Tuning a minibinder against an IclR family regulator domain

The target is an IclR family transcriptional regulator domain-containing protein from Actinomycetes. Its binding site consists of an exposed strand, the loops around it and a neighboring helix.

Target sequence: AHATSLGKALLAELSADERREALGSGRLAALTPQTVTDRAALDAQLDRAHERGYAHEREENLAGVSCVAVSVGYRIPATDAISCSMPIDRATTKEVERVAGIIRAHADRLAQTLRSAGVR

Starting minibinder, 71 residues: DDDDYVVSLASRDPEIQRRLRSLRDADRLDDAYVDRAEAGLLAALAVTGTPSRAEVRVDDDGTIHVRLRPQ

Co-folded model of the target and the binder:
Amino acid sequence: AHATSLGKALLAELSADERREALGSGRLAALTPQTVTDRAALDAQLDRAHERGYAHEREENLAGVSCVAVSVGYRIPATDAISCSMPIDRATTKEVERVAGIIRAHADRLAQTLRSAGVR
Amino acid sequence: DDDDYVVSLASRDPEIQRRLRSLRDADRLDDAYVDRAEAGLLAALAVTGTPSRAEVRVDDDGTIHVRLRPQ
Repeated sequence: AHATSLGKALLAELSADERREALGSGRLAALTPQTVTDRAALDAQLDRAHERGYAHEREENLAGVSCVAVSVGYRIPATDAISCSMPIDRATTKEVERVAGIIRAHADRLAQTLRSAGVR
Repeated sequence: DDDDYVVSLASRDPEIQRRLRSLRDADRLDDAYVDRAEAGLLAALAVTGTPSRAEVRVDDDGTIHVRLRPQ
């Protein structure tokens, strides 16, 4: 959860207490040399993701890959997310922001669909 | 080839995860899959812009992955 953009997008919607419960007391595993394993650094990352509306990670889950993700807001806190992975050499700030905007729009549309159908 | 973008949809809701995983063995598609897979396909098209073959798969965690490939 802590190393993927999908996991970060969902954790970003949680309170500090809820994040603690989801992450547990154990050590955060390093999947790559880039994985954020310091809890305070992770929380800062999640707060930034919440503020800007998307999570972004560079090579934390898989070398050579960067991912951006947004939550699907049909429940509070959100239980679903959409992400897009891209090769790291394509993941400029401008490209990440472009993709984030696109997946945000589709996440919002999906949320509307799920809220309408998911009166259930 | 590996330069392709992949759109993924995941849920932390255990019931949604179960429903999505079970479709790998089911005769009929669940609305949970259909709604999410459609969103993923449309998002992938918007990101890549090129219509092509779609690869849609559901992994063991119930995450849907969508990749569009050039023809």

All structures here are computed rather than measured, as is every verdict on whether a mutation helps, harms or preserves binding.

The binder's first strand pairs with the target's, with binder Val6, Ser8, Ala10 and Arg12 making backbone hydrogen bonds to target Ser85, Ser83, Ala81 and Thr79, respectively. The binder's second helix lies along the target helix bearing Ile102, His106 and Leu110. Each trial modifies the template, meaning the best design so far, and is compared with it. Mutations always refer to the binder.

The first trial, Ser8Thr, is predicted to leave the binder on par with the template. The backbone hydrogen bond to target Ser83 persists, and threonine, with its extra methyl group, also rests against target Leu6. Threonine suits strands, but the added contact brings no clear gain, so the template stays.

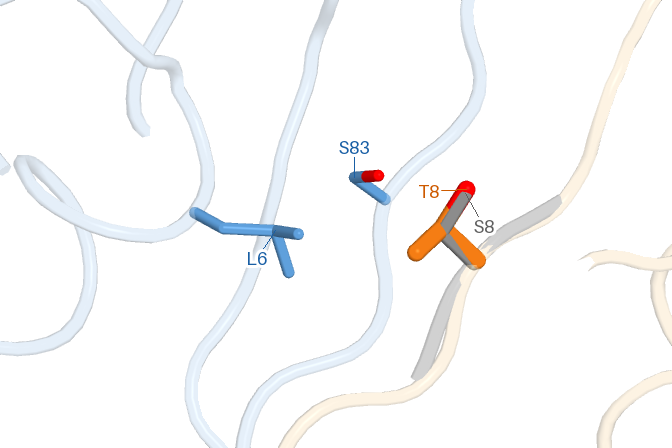
Ser8Thr near target Leu6 and Ser83, with the old side chain gray, the new one orange and target residues blue. Dashes in these pictures mark polar contacts in a single prediction; only those that persist from model to model count as bonds in the text.

Following Asp2Ile + Ser11Arg, the complex shows severely impaired predicted binding. Position 2 only grazes target Pro87 with either side chain. At position 11, serine's hydrogen bond to target Asp80 gives way to simple packing, and the arginine brings its positive charge near target Arg75. The lost bond and the repulsion are plausible causes, though the two mutations are not tested apart.

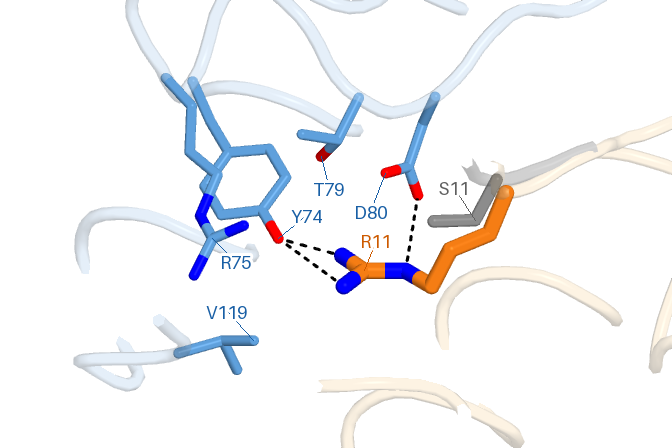
Ser11Arg with target Tyr74, Arg75, Thr79, Asp80 and Val119.

The pair Val7Ile + Val47Thr is classed by the prediction as strongly affinity-reducing. Isoleucine keeps the strand's contact with target Cys84. Val47, on the second helix, nestles against target Val99 and Ile102 and hydrogen-bonds through its backbone to target Arg98, whereas the similarly shaped but polar threonine holds none of these. The binder shifts, and its Asp35 and Arg36 lose their partners too. A hydroxyl may be unwelcome on this hydrophobic patch, although Val7Ile could contribute.

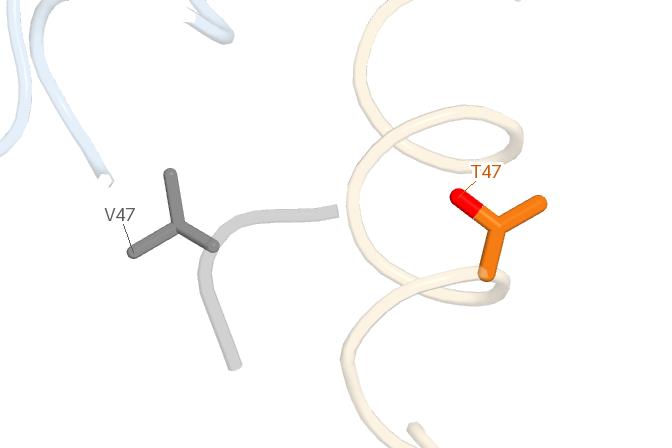
Val47Thr, with the old binder superimposed on the new pose.

Relative to the template, Glu15Asp makes little difference to the predicted association. Neither acid, on the binder's first helix, has a lasting contact with the target. Nearby, binder Arg12 gains contacts with target Ala78 and Thr79, without evident benefit, and the mutation is not kept.

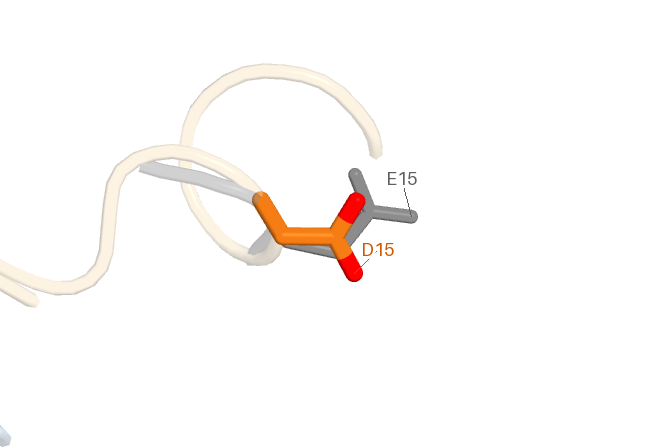
Glu15Asp, with no target residue close enough to be drawn.

If the binder is given Gly40Ile, it is expected to bind more strongly. Glycine, in the second helix, makes no steady contact, while isoleucine just reaches target Ile82, and binder Arg36 now leans on target Leu110. The hydrophobic side chain may fill spare room at the interface, and replacing a flexible glycine may also steady the helix. This design becomes the template.

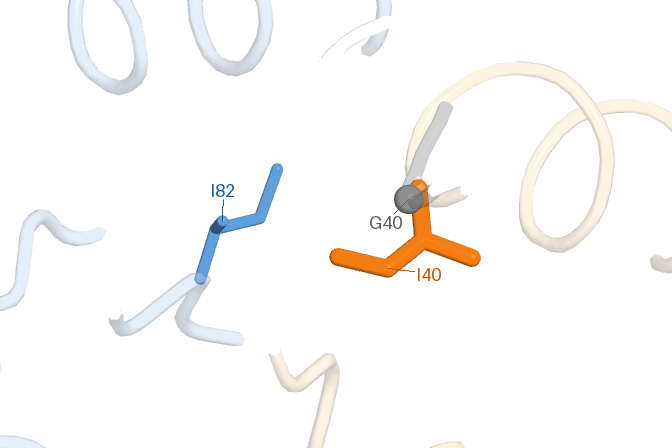
Gly40Ile beside target Ile82.

For binding the target, Ala43Lys presumably makes the binder far inferior to the template. Alanine sits against target His106, but lysine finds no stable partner. Further along the helix, binder Asp35 leaves target Thr113, and binder Arg36 loses its hydrogen bond to target Tyr74 and salt bridge to Asp80. A long, charged side chain probably cannot fit where the helices meet so closely.

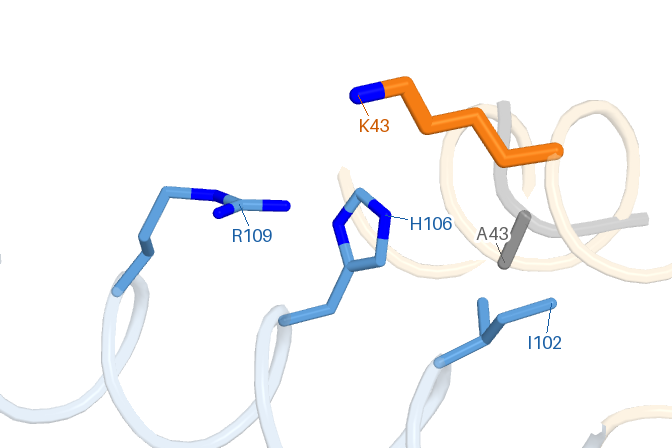
Ala43Lys with target Ile102, His106 and Arg109, the old binder superimposed on the new pose.

After Leu42Gln, the complex shows essentially unchanged predicted binding. Leucine and glutamine both merely brush target His106, suggesting that this helix position lies at the rim and can accept a polar group. The template is retained.

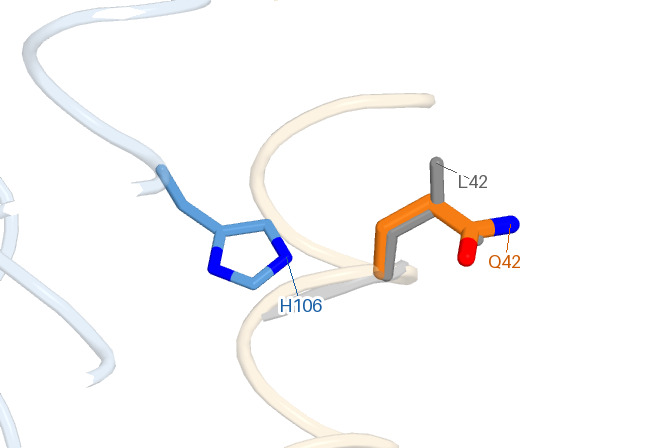
Leu42Gln beside target His106.

Tyr5His + Ala39Trp falls in the strongly affinity-reducing class, as modelled. Histidine preserves tyrosine's hydrogen bond to target Glu95 and its packing with Cys84 and Met86, but the smaller ring misses Pro87 and Arg90. Tryptophan adds target His106 and Arg109 to alanine's contact with Leu110, while binder Leu9 and Asp35 lose touch with target Ile82 and Thr113. Either reduced coverage at position 5 or crowding at position 39 could be responsible.

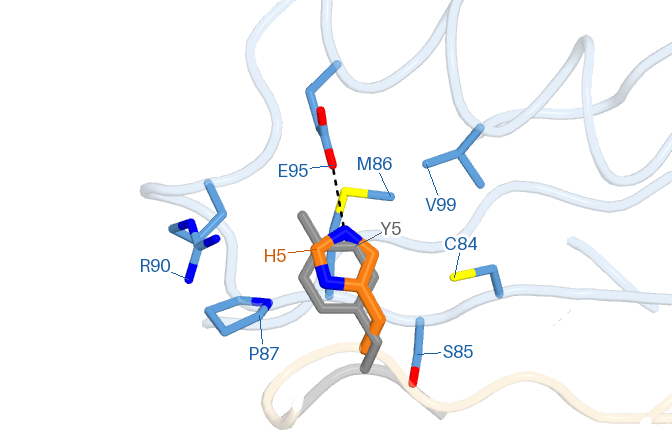
Tyr5His with target Cys84, Met86, Pro87, Arg90 and Glu95 among its neighbors.

Compared with the template, Asp3Ser + Arg12Gly weakens the predicted association. Position 3 remains in faint contact with target Pro87 and Arg90. Glycine, in the loop after the binder's strand, keeps the backbone bond to target Thr79 but lacks the side chain that arginine lays over Leu10 and Thr79. That lost packing may matter, as may the charge removed at position 3.

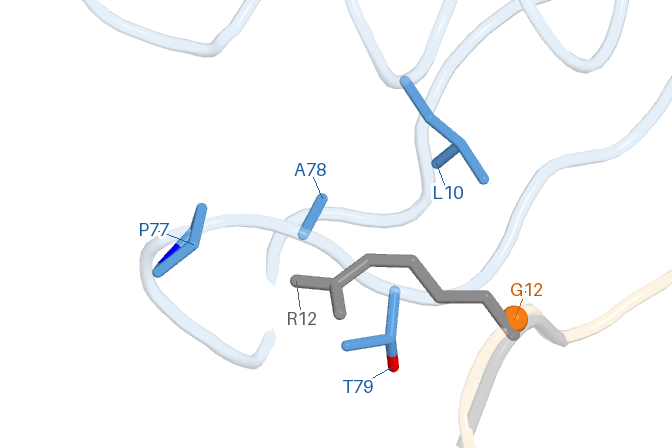
Arg12Gly with target Leu10, Pro77, Ala78 and Thr79.

With Arg12Met + Leu42Ala, the binder should bind about as strongly as before. Methionine retains both the packing on target Leu10 and the backbone bond to Thr79, so a long side chain seems more useful here than a positive charge. Alanine at position 42 skims target His106 as leucine does. Neither mutation is adopted in this trial.

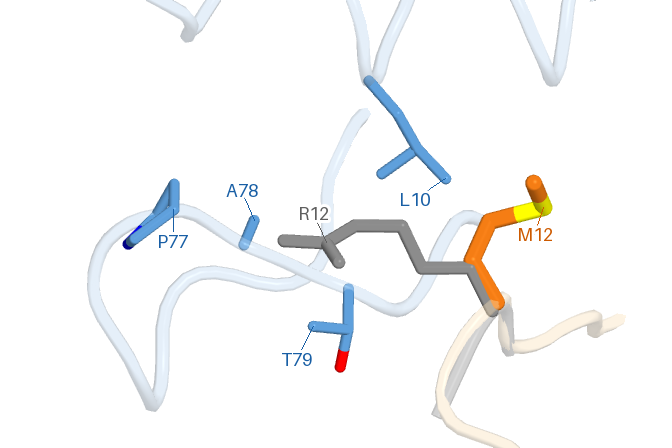
Arg12Met with target Leu10, Pro77, Ala78 and Thr79.

In terms of predicted binding, Ser11Ala leaves the binder far below the template. Serine hydrogen-bonds to target Asp80 and the backbone of Thr79, whereas alanine scarcely meets Asp80. Binder Leu9 also moves from target Ile82 to Leu110, and binder Arg12 loses target Leu10. Since only a hydroxyl is removed, its bonds likely hold this end of the strand in place, consistent with the earlier arginine variant.

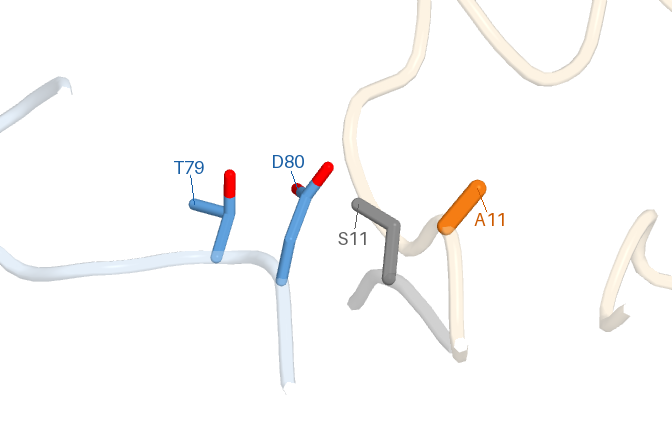
Ser11Ala with target Thr79 and Asp80.

Following Asp3Tyr, the modelled complex shows impaired binding. The aromatic ring, like aspartate, makes only glancing contact with target Pro87 and Arg90. Elsewhere, binder Ala46 gains target His106 and binder Arg36 loses target Leu114. These small changes do not clearly explain the decline.

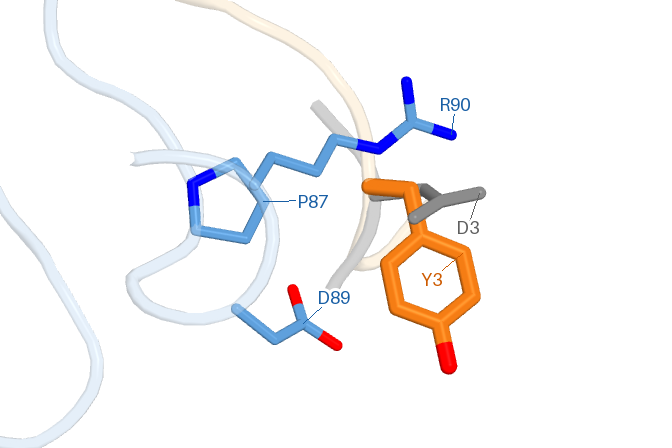
Asp3Tyr with target Pro87, Asp89 and Arg90.

The prediction for Asp2Ser + Asp3Ser is that it is affinity-reducing. Position 2 trades a faint contact with target Pro87 for one with Arg90, and position 3 drifts out of contact. Binder Asp4 and Tyr5 pick up some packing, but it does not compensate. Removing charge from this tail may be unfavorable, though the contacts offer little explanation.

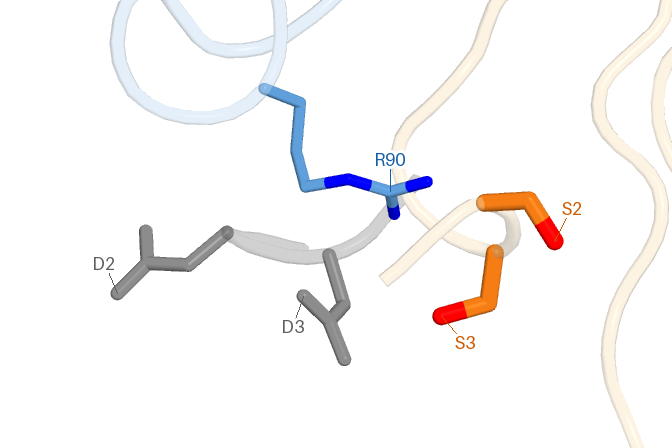
Asp2Ser + Asp3Ser near target Arg90, with the old binder superimposed on the new pose.

Relative to the template, Asp3Arg + Leu42Met hardly alters the computed association. Arginine grazes target Pro87, and methionine stays at the edge of His106. Even a charge reversal is tolerated in this pairing, which argues against a specific need for an acid at position 3. The template stands.

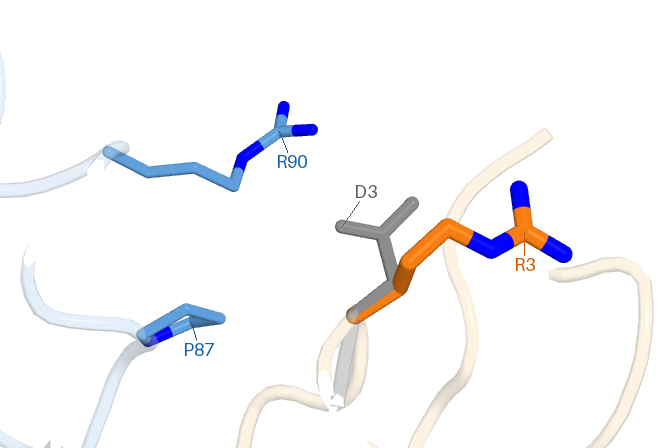
Asp3Arg near target Pro87 and Arg90.

If the binder carries Arg12Ala + Asp13Ser, it is predicted to bind much less strongly. Alanine keeps the backbone bond to target Thr79 but gives up the packing on Leu10 and Thr79, and serine forfeits the salt bridge between binder Asp13 and target Arg75. Binder Tyr5 and Leu9 also lose packing, while the binder's Leu20 and Leu23 make new contacts to no avail. The loop probably depends on these side chains, but their separate shares are unknown.

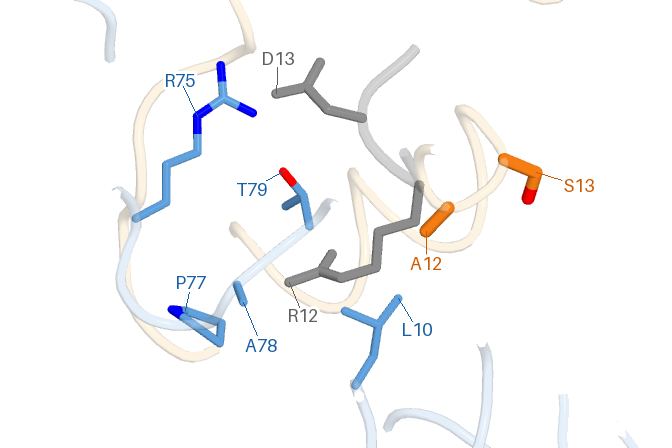
Arg12Ala + Asp13Ser with target Leu10, Arg75, Pro77, Ala78 and Thr79.

As for Asp3Glu, it presumably puts the binder level with the template in binding. Glutamate keeps the negative charge and the same light touch on target Pro87 and Arg90. Its extra length seems to reach nothing useful, and it is not carried forward.

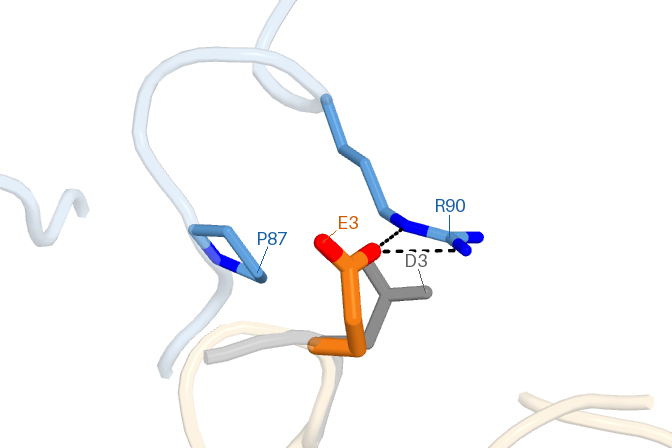
Asp3Glu near target Pro87 and Arg90.

After Ser8Ala + Leu9Met, predicted binding is greatly impaired. Alanine maintains the backbone bond to target Ser83, and methionine keeps leucine's contact with Ile82 while adding Leu110, so the contacts do not account for the drop. Alanine's weaker strand preference or methionine's flexibility might be involved.

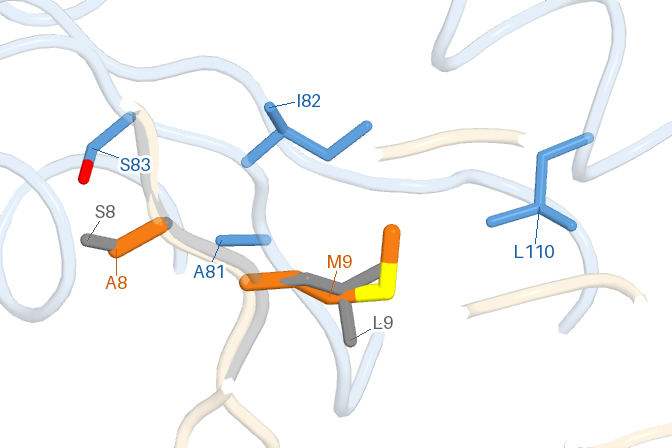
Ser8Ala + Leu9Met with target Ala81, Ile82, Ser83 and Leu110.

Val47Glu is classified computationally as affinity-reducing. Glutamate loses valine's hold on target Arg98, Val99 and Ile102, forming no salt bridge with the arginine. As with threonine here, binder Asp35 and Arg36 lose their partners, and new contacts by binder Tyr5, Tyr33 and Ile40 do not make up for it. Both results suggest that this spot needs a nonpolar side chain.

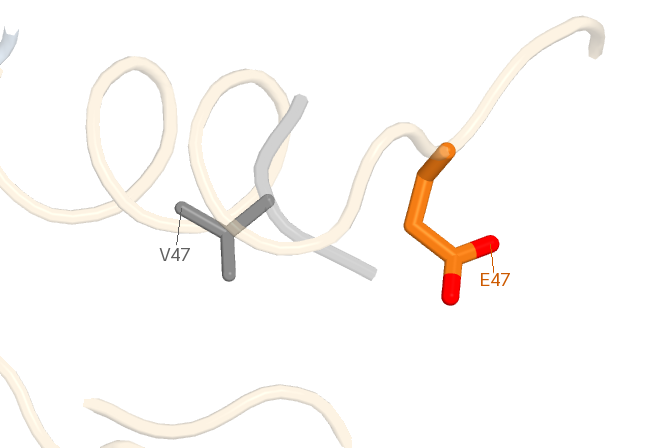
Val47Glu, with the old binder superimposed on the new pose.

Against the template, Tyr33Ser + Leu42Ala strengthens the predicted association. Position 33 has no steady target contact before or after, position 42 still only skims target His106, and binder Arg36 loses its contact with target Leu114. The contacts therefore leave the gain unexplained. Leu42Ala appeared earlier in a neutral pair, but neither mutation is tested alone, so credit belongs to the combination. Both are kept.

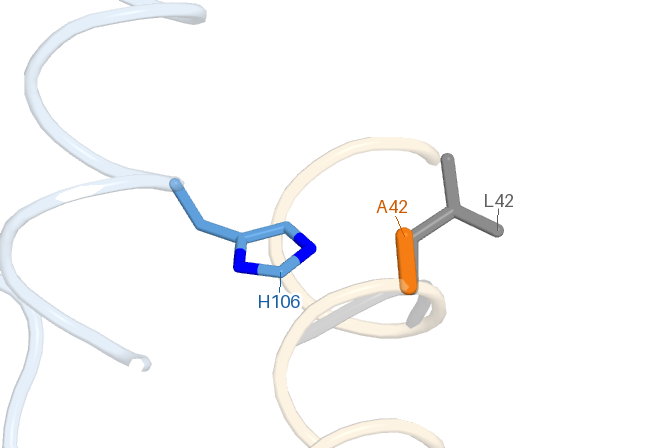
Leu42Ala beside target His106.

The best design overall is thus Gly40Ile + Tyr33Ser + Leu42Ala. It is predicted to bind far better than the starting binder, with a confidently modelled interface.

Final sequence: DDDDYVVSLASRDPEIQRRLRSLRDADRLDDASVDRAEAILAAALAVTGTPSRAEVRVDDDGTIHVRLRPQ

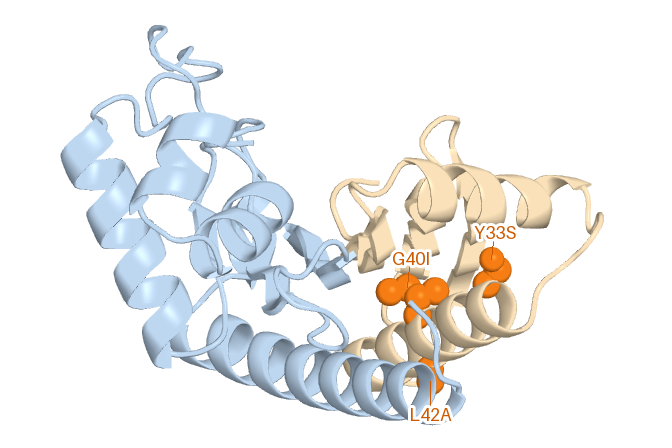
The final complex, with the target pale blue, the binder pale orange and side chains that differ from the start as orange spheres.

For this target, the predictions favor a binder strand paired along target Thr79 to Ser85 and secured at both ends. At one end, binder Tyr5 covers target Cys84, Met86, Pro87 and Arg90 and hydrogen-bonds to Glu95. In the middle, binder Val7 and Leu9 supply hydrophobic packing on target Cys84 and Ile82. At the other end, the favored residues are serine at binder position 11 for target Asp80, a long side chain at 12 for target Leu10, and aspartate at 13 for target Arg75. Of these, only Ser11 is tested in isolation.

On the binder's second helix, the predictions favor isoleucine over glycine at 40, small residues at 43 and possibly 39, and nonpolar valine at 47 against target Val99 and Ile102. Binder Arg36 should keep its bonds to target Tyr74 and Asp80, which disappear in several weaker designs. Binder positions 15 and 42 appear permissive, and position 3 fares best when charged, with either sign.

The changes to avoid, by these predictions, are losing the hydroxyl at 11, trimming the loop side chains at 12 and 13, forcing a long charged residue into 43 and making 47 polar. Extra contacts alone are a poor guide, especially when they come at the cost of the existing fit.